The starting design was a nanobody that sat with its three CDR loops and part of its framework against the propanediol dehydratase reactivation protein of Enterobacteriaceae. Every structure and binding effect I describe was inferred by computation, and none was observed in an experiment.

The target sequence, possibly a single domain, was: MESNHNLPAIVITTLGCHISEWQHVLLGIEEEGIPWVVQEQEAGEVIYQAWLAASRSPLLVGIACDREKLIVHYKNLPHQRRFLR

The starting nanobody was: QVQLVESGGGLVQAGGSLRLSCAASRSGYIAFYVGWYRQAPGKQRELVADIFMDGGTVYADSVKGRFTIARDNAKNTAYLQMNSLKPEDTAVYYCNAVFYPSRFQNLWGQGTQVTVSS

Modelled complex:
């Protein structure tokens, strides 16, 4: 039955937090129709983890967040985008 | 429905080698990435190596030049070749992958023990 939704997804790495703490960001991603998958970790450095998430994502866009900040990394661009809580 | 199964762990003397395997239990799934993590007692789990769809790799500094990650997409299997093993490499090694298609699933294996004796 999974015949026609072979869309790549962005990888979201959570660092000691639950993704529901960033629900506003998730709603924006879902409004754009972009699939996402969460990889939970206990700890990590958020900027590096955003880069790693982008490298893991076929879309070359990744997200990492802790309880205070969320970073979007675009692997094909030289900048990151930060959101504060 | 898909599961990851690690194998290849064991006891080895320092300077020796092991090859870990991480196999998906079903065919027809494509991993976005496959990563190996390890966790020693009392320490946080750490990334050891990652391999991406485009063939790019990342290694922890502590294993660069000694470990090599590879994947065989036809067999849905990833390998971690571990050479020049040190007692510090003693840990439970876990594989992690996110599979496509259907619903994207972040999967972890059950872990395989690697013990390096001096």
């Amino acid at each position: 039955m999974e015949s026609n939704h072979n869309l790549p997804a962005i990888v979201i790495t959570t660092l000691g937090c639950h993704i529901s703490e960033w629900q506003h960001v998730l709603l924006g991603i879902e409004e754009e129709g972009i699939p996402w998958v969460v990889q939970e970790q206990e700890a990590g450095e958020v900027i590096y983890q955003a880069w790693l998430a982008a490298s893991r994502s076929p879309l070359l866009v990744g997200i990492a967040c802790d309880r205070e900040k969320l970073i979007v990394h675009y692997k094909n661009l030289p900048h990151q985008r930060r959101f504060l809580r | 429905q898909v599961q990851l199964v690690e194998s290849g762990g064991g006891l080895v003397q320092a300077g020796g080698s092991l090859r870990l395997s991480c196999a998906a239990s079903r065919s027809g799934y494509i991993a976005f990435y496959v990563g190996w993590y390890r966790q020693a007692p009392g320490k946080q789990r750490e990334l050891v190596a990652d391999i991406f769809m485009d063939g790019g790799t990342v290694y922890a500094d502590s294993v660069k030049g000694r470990f090599t990650i590879a994947r065989d997409n036809a067999k849905n299997t990833a390998y971690l070749q571990m050479n020049s093993l040190k007692p510090e490499d003693t840990a439970v090694y876990y594989c992690n992958a996110v599979f496509y298609p259907s619903r994207f699933q972040n999967l972890w294996g059950q872990g395989t023990q690697v013990t390096v004796s001096s």

With each chain numbered sequentially, the target's helical R56 was a hub. It formed a salt bridge with the binder's D50 and a hydrogen bond with framework Y37, while binder Y33 and F52 lay against it. Binder L47 and V58 covered the neighbouring L52 and W51 of the target. CDR3 reached across the target's N-terminal loop, from N6 to A9, and the strand bearing V37 and Q39. This was our first working design, the one to which substitutions were made and compared.

The first design changed Y to L at position 100 and F to L at position 104, and was predicted to bind far worse. These CDR3 rings had covered the target's N6 to A9, P35 and V37. Leucine is hydrophobic too, but lacks their broad, flat face. No reliable pose emerged, and neither substitution could be blamed individually.

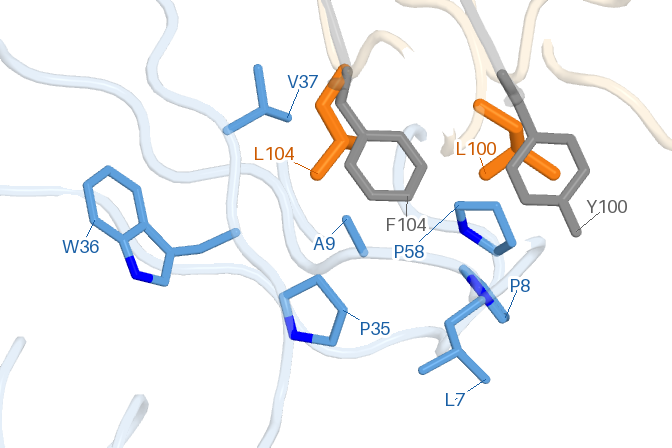
Y100L and F104L are laid onto the earlier pose near target L7, P8, P35 and V37, with old side chains gray, new ones orange and target residues blue. The close-ups each come from a single predicted structure, whose polar contacts are dashed; the text goes by what most predictions agree on, which may be fewer bonds.

Changing only Y to F at position 100 made the modelled interaction much weaker. The tyrosine had rested on the target's N6 and L7, and the variant could not be placed with confidence. Since the ring remained, I infer that the hydroxyl mattered, although the starting contacts showed only packing and did not explain why.

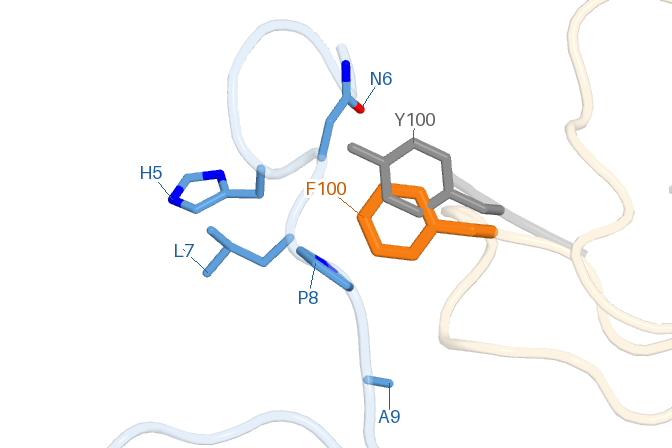
Y100F is overlaid on the earlier pose beside target N6, L7 and P8.

Next came Y to D at position 33 with S to D at position 102, a pair predicted to be strongly deleterious. In CDR1, Y33 had lain against the target's R56, while S102 in CDR3 had no lasting partner. An aspartate might seem a natural match for arginine, but it gives up the ring's surface and is costly to bury. The pose became uncertain, and either substitution could have been responsible.

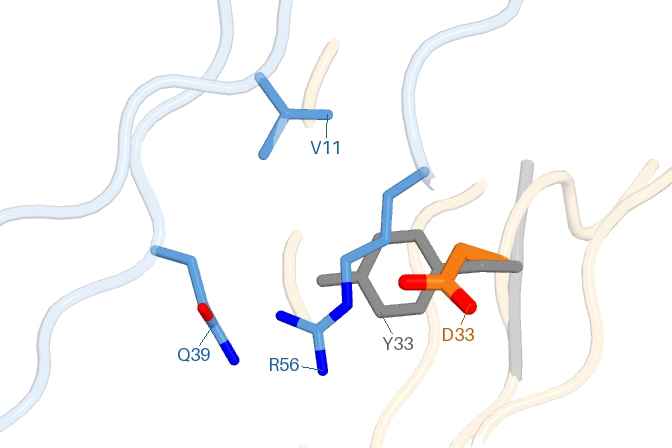
Y33D is set on the earlier pose with target V11, Q39 and R56.

A design with V to S at position 58 ranked far lower. This CDR2 valine had leaned on the target's W51, and with serine no dependable pose was found. A small polar side chain probably makes a poor cover for that large aromatic ring.

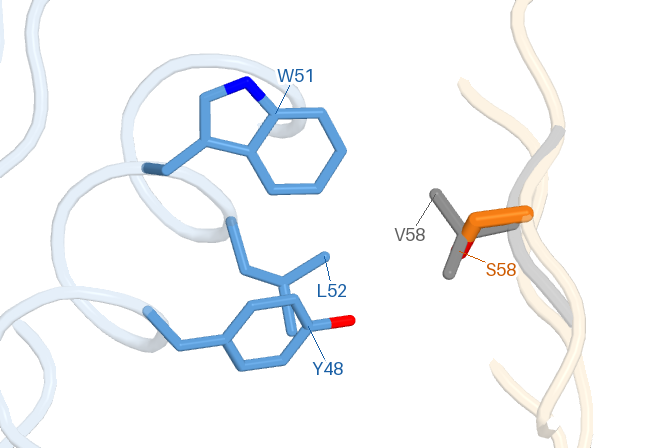
V58S appears on the earlier pose near target Y48, W51 and L52.

With F to Y at position 32 and Y to W at position 33, the modelled interaction got stronger. Binder Y32 still touched the target's A9 and P58, gave up P8, and added a hydrogen bond to the A9 backbone. The larger W33 kept target R56 and reached V11 as well. Elsewhere, binder N106 gained a hydrogen bond to target Q39, while binder F104 left L7 and P8. The added polar anchor and wider ring were both plausible contributors, but came together. Both were carried into the new working design.

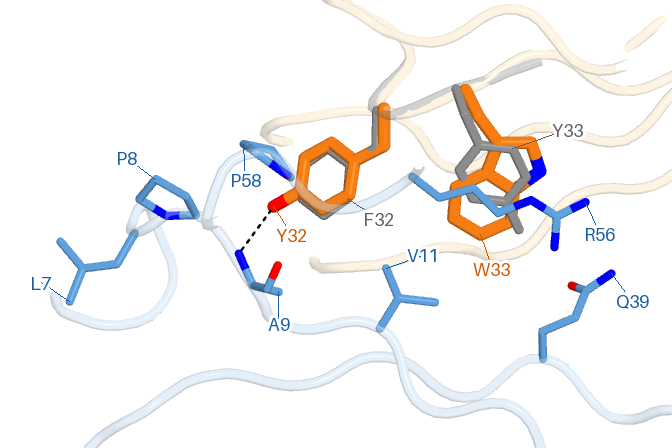
F32Y and Y33W are shown with target A9, V11, R56 and P58.

Combining W to D at position 33 with Y to N at position 100 was predicted to make binding far worse. W33 had spanned the target's V11 and R56, and Y100 now both touched N6 and L7 and hydrogen bonded to the N6 backbone. Two short polar side chains presumably could not fill that space, and the complex had no trustworthy pose.

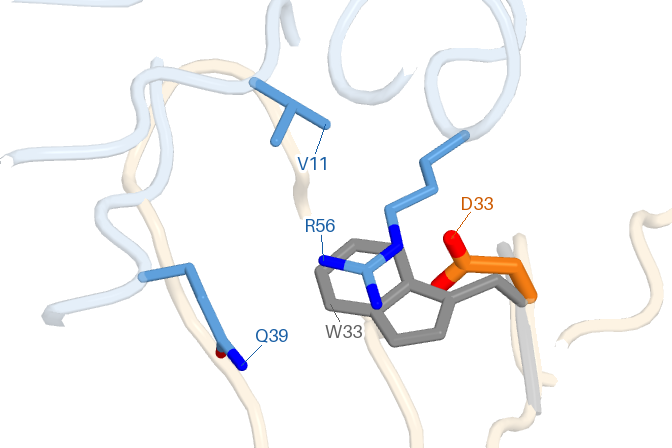
W33D is superimposed on the earlier pose by target V11, Q39 and R56.

The design with D to F at position 50 and Y to G at position 100 ranked much lower. It removed the CDR2 charge that had paired with target R56, along with the side chain lying on target N6 and L7. No confident placement remained, and the cost of losing the salt bridge could not be separated from that of losing the ring.

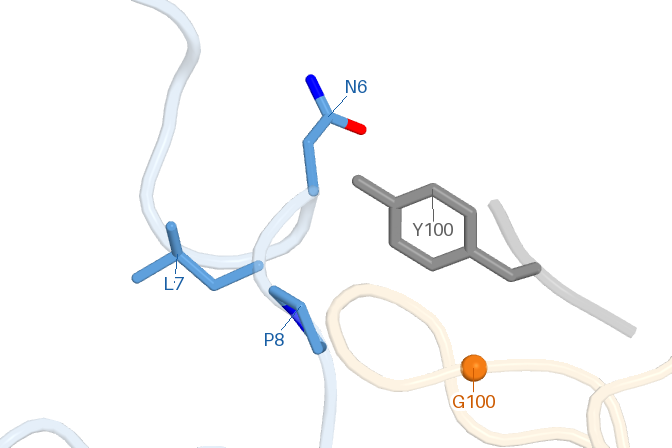
Y100G is laid onto the earlier pose next to target N6, L7 and P8.

Substituting F to L at position 52 was predicted to be deleterious. This CDR2 phenylalanine had lain along the target's helix, across L52, S55 and R56, and the leucine variant gave no firm pose. Hydrophobicity alone seemed insufficient, perhaps because a flat ring fits better against the helix and its arginine.

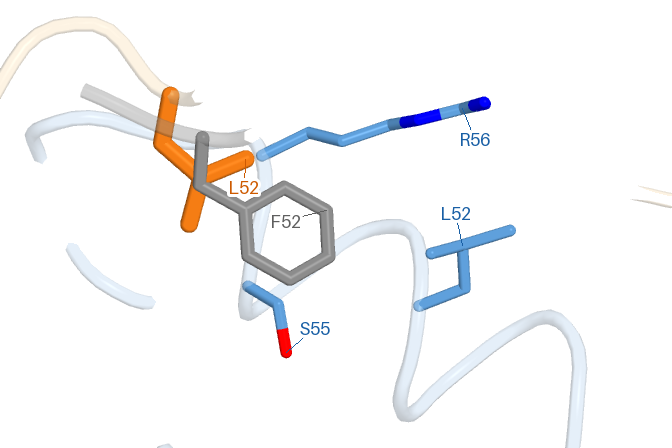
F52L is seen alongside target L52, S55 and R56.

When F to E at position 52 was paired with N to Y at position 96, the modelled interaction became far weaker. The first traded that same ring for a charge. The second put a bulky ring where the CDR3 asparagine had hydrogen bonded to target Q39. With no reliable pose, either or both may have been at fault.

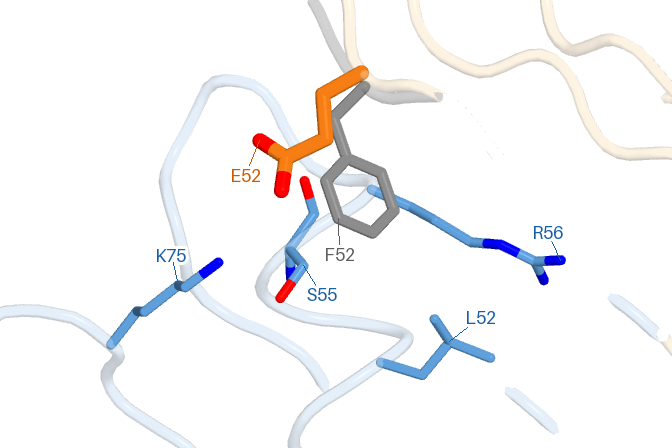
F52E is placed on the earlier pose among target L52, S55, R56 and K75.

A design carrying F to W at position 99 was predicted to bind far better. Here the local contacts explained little, since F99 had no steady partner and W99 only grazed the target's H5. But the pose shifted. Binder S102 formed a backbone-to-backbone hydrogen bond with target W36, binder W33 reached target V37, and binder F104 now lay on target I19 and W36. Binder Y32 moved its hydrogen bond from the backbone of A9 to that of L7, while Y100 lost its packing on N6, and N106 its bond to Q39.

My inference is that the tryptophan acted indirectly, favoring a CDR3 arrangement that paired with the target's strand. It joined Y32 and W33 in the working design.

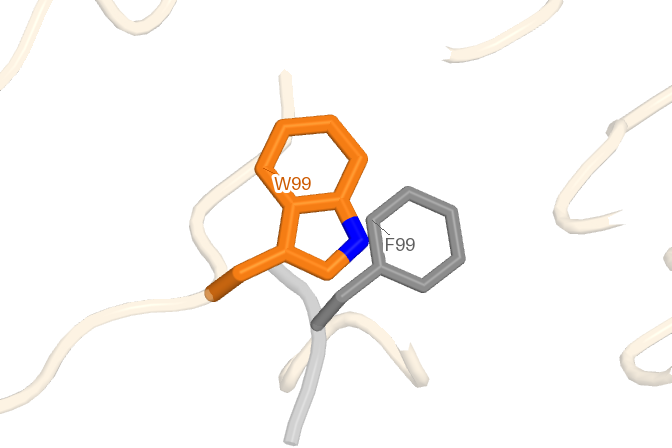
F99W is shown with no target residue close enough to be drawn.

Changing N to Q at position 96 weakened the modelled interaction. The asparagine's hydrogen bond to target Q39 gave way to a glancing touch. Binder W33 and V98 lost target V37, and the S102 backbone bond disappeared, despite some new contacts elsewhere. Glutamine offers the same amide one carbon farther out, so reach seemed to matter.

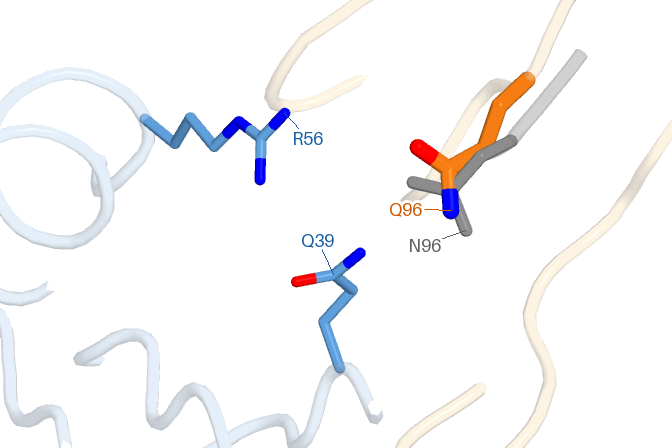
N96Q is drawn with target Q39 and R56.

The substitution F to D at position 104 ranked lower. The phenylalanine had nestled against the target's I19 and W36, whereas aspartate found no stable partner, and binder S102 stopped packing on W36 too. That nonpolar patch probably offered little to a carboxylate.

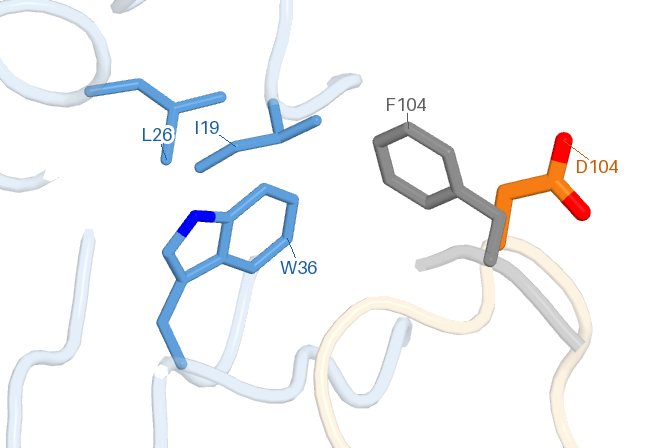
F104D is displayed near target I19, L26 and W36.

With W to S at position 33, the nanobody was predicted to bind much worse. By now the tryptophan bridged the target's V11, V37, Q39 and R56, and without it the pose was unresolved. This single substitution suggested a need for a large ring here, consistent with both earlier designs containing D33.

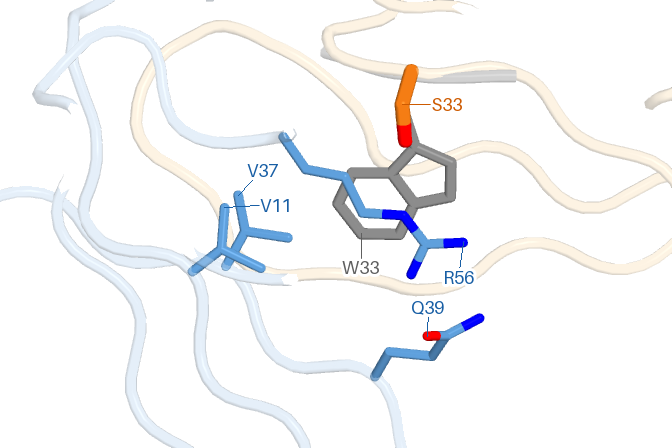
W33S is overlaid on the earlier pose with target V11, V37, Q39 and R56.

Replacing S with G at position 102 was predicted to be deleterious. Serine had packed on target W36 and held its backbone through both main chain and side chain. In a shifted pose, glycine merely brushed target H5, and binder F104 moved toward A9 and P35. Glycine can make backbone bonds, but its flexibility and missing hydroxyl may have loosened the pairing.

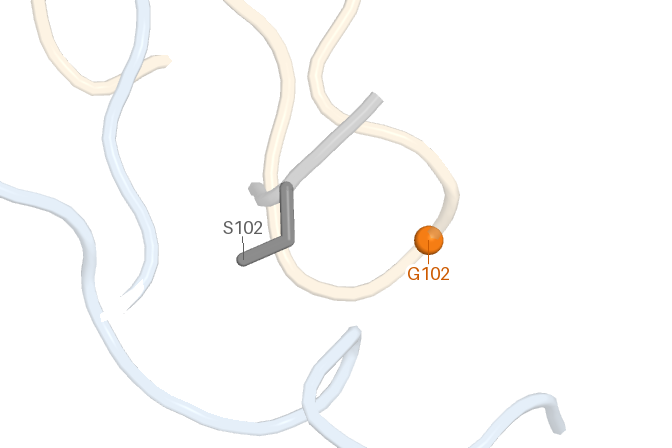
S102G is shown with the old binder laid onto the new pose and no target residue near enough to draw.

Putting N to Q at position 96 together with S to G at position 102 made the modelled interaction far weaker. Both residues lost their hydrogen bonds, to target Q39 and W36 respectively. The pose moved, and framework Y37 also let go of Q39. The drop exceeded that of either substitution alone, suggesting that each anchor had partly covered for the other.

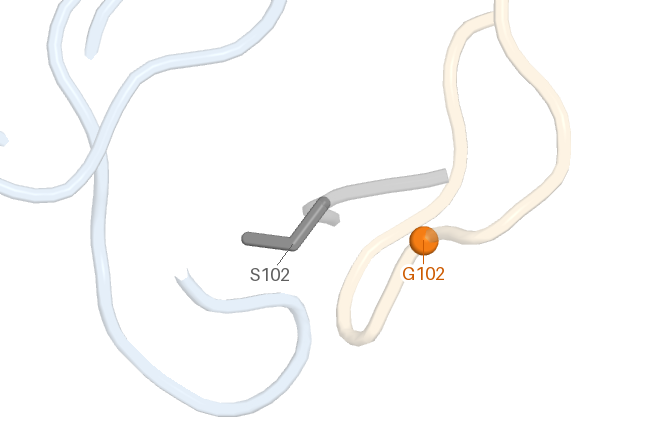
S102G appears with the old binder superimposed on the new pose, without any target residue in drawing range.

The design with G to R at position 28 and Y to F at position 32 ranked far lower. In CDR1, G28 had no regular contact, and arginine scarcely reached target H5. F32 kept the target's L7, A9 and P58, but lost V37 and the hydrogen bond to the L7 backbone. The pose shifted and binder S102 lost its bonds to target W36. The missing hydroxyl was a plausible cause, though replacing glycine could also have reshaped the loop.

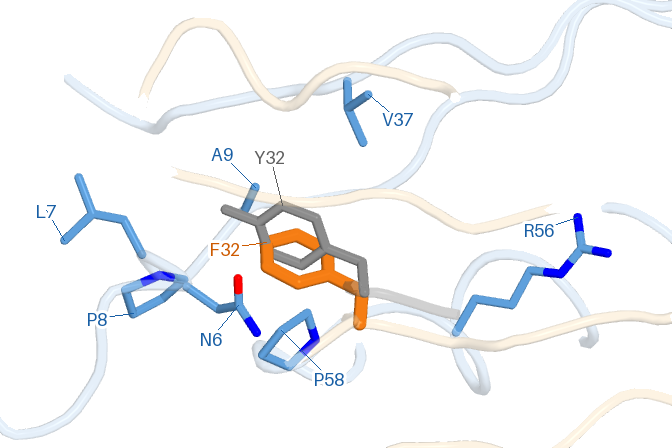
Y32F is pictured with target L7, A9, V37 and P58.

Pairing N to Q at position 96 with F to D at position 104 was predicted to worsen binding. Q96 again fell short of a hydrogen bond to target Q39. In the shifted pose, D104 lacked the ring's contacts with target I19 and W36 and sat near the target's E40, where like charges would be expected to repel. The S102 hydrogen bonds were lost as well.

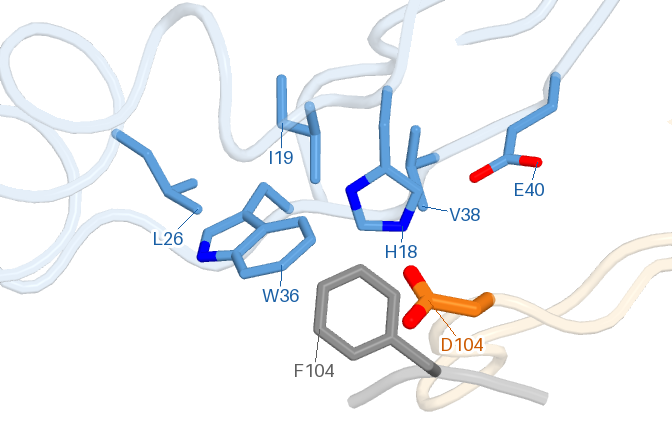
F104D is shown among target I19, W36 and E40.

Changing Y to G at position 100 on its own was predicted to be strongly deleterious. In the working design this tyrosine only skimmed the target's W36 and V37, and glycine made no steady contact, too small a difference to explain the result. However, the pose moved, binder S102 lost its bonds to W36, and binder W33 left V37. The tyrosine may have been helping to hold CDR3 in shape.

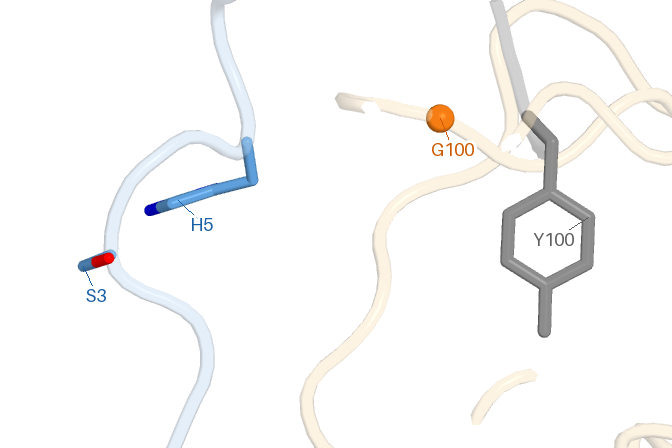
Y100G is drawn near target S3 and H5.

The best design overall therefore carried F to Y at position 32, Y to W at position 33 and F to W at position 99. It ranked far higher than the start, with a moderately confident predicted interface that also included bonds from binder R26 and Y29 to target E2.

Its sequence was: QVQLVESGGGLVQAGGSLRLSCAASRSGYIAYWVGWYRQAPGKQRELVADIFMDGGTVYADSVKGRFTIARDNAKNTAYLQMNSLKPEDTAVYYCNAVWYPSRFQNLWGQGTQVTVSS

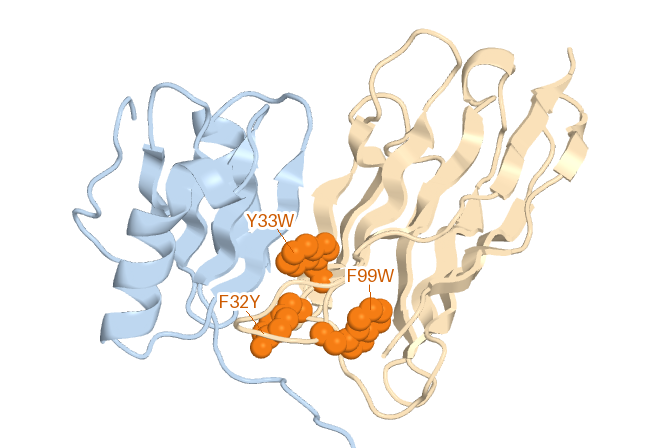
The whole final complex has the target in pale blue, the binder in pale orange and the side chains that differ from the start as orange spheres.

So what did this target want? Around its R56 and the adjoining helix, the predictions favored large rings at binder positions 33 and 52 and a nonpolar side chain at 58 against W51. Binder D50 and Y37 supplied polar partners for R56, though neither was tested alone. Along the target's strands, they favored the short amide of N96 for Q39, S102 for the W36 backbone, and F104 for the patch at I19 and W36. Tyrosine at binder position 32 suited the N-terminal loop, while W99 and Y100 appeared valuable for positioning CDR3 despite touching little.

The predictions argued against shrinking those rings, swapping them for acids, lengthening the amide at 96, or putting glycine at 100 or 102. They favored a broad aromatic surface held in register by well-placed hydrogen bonds.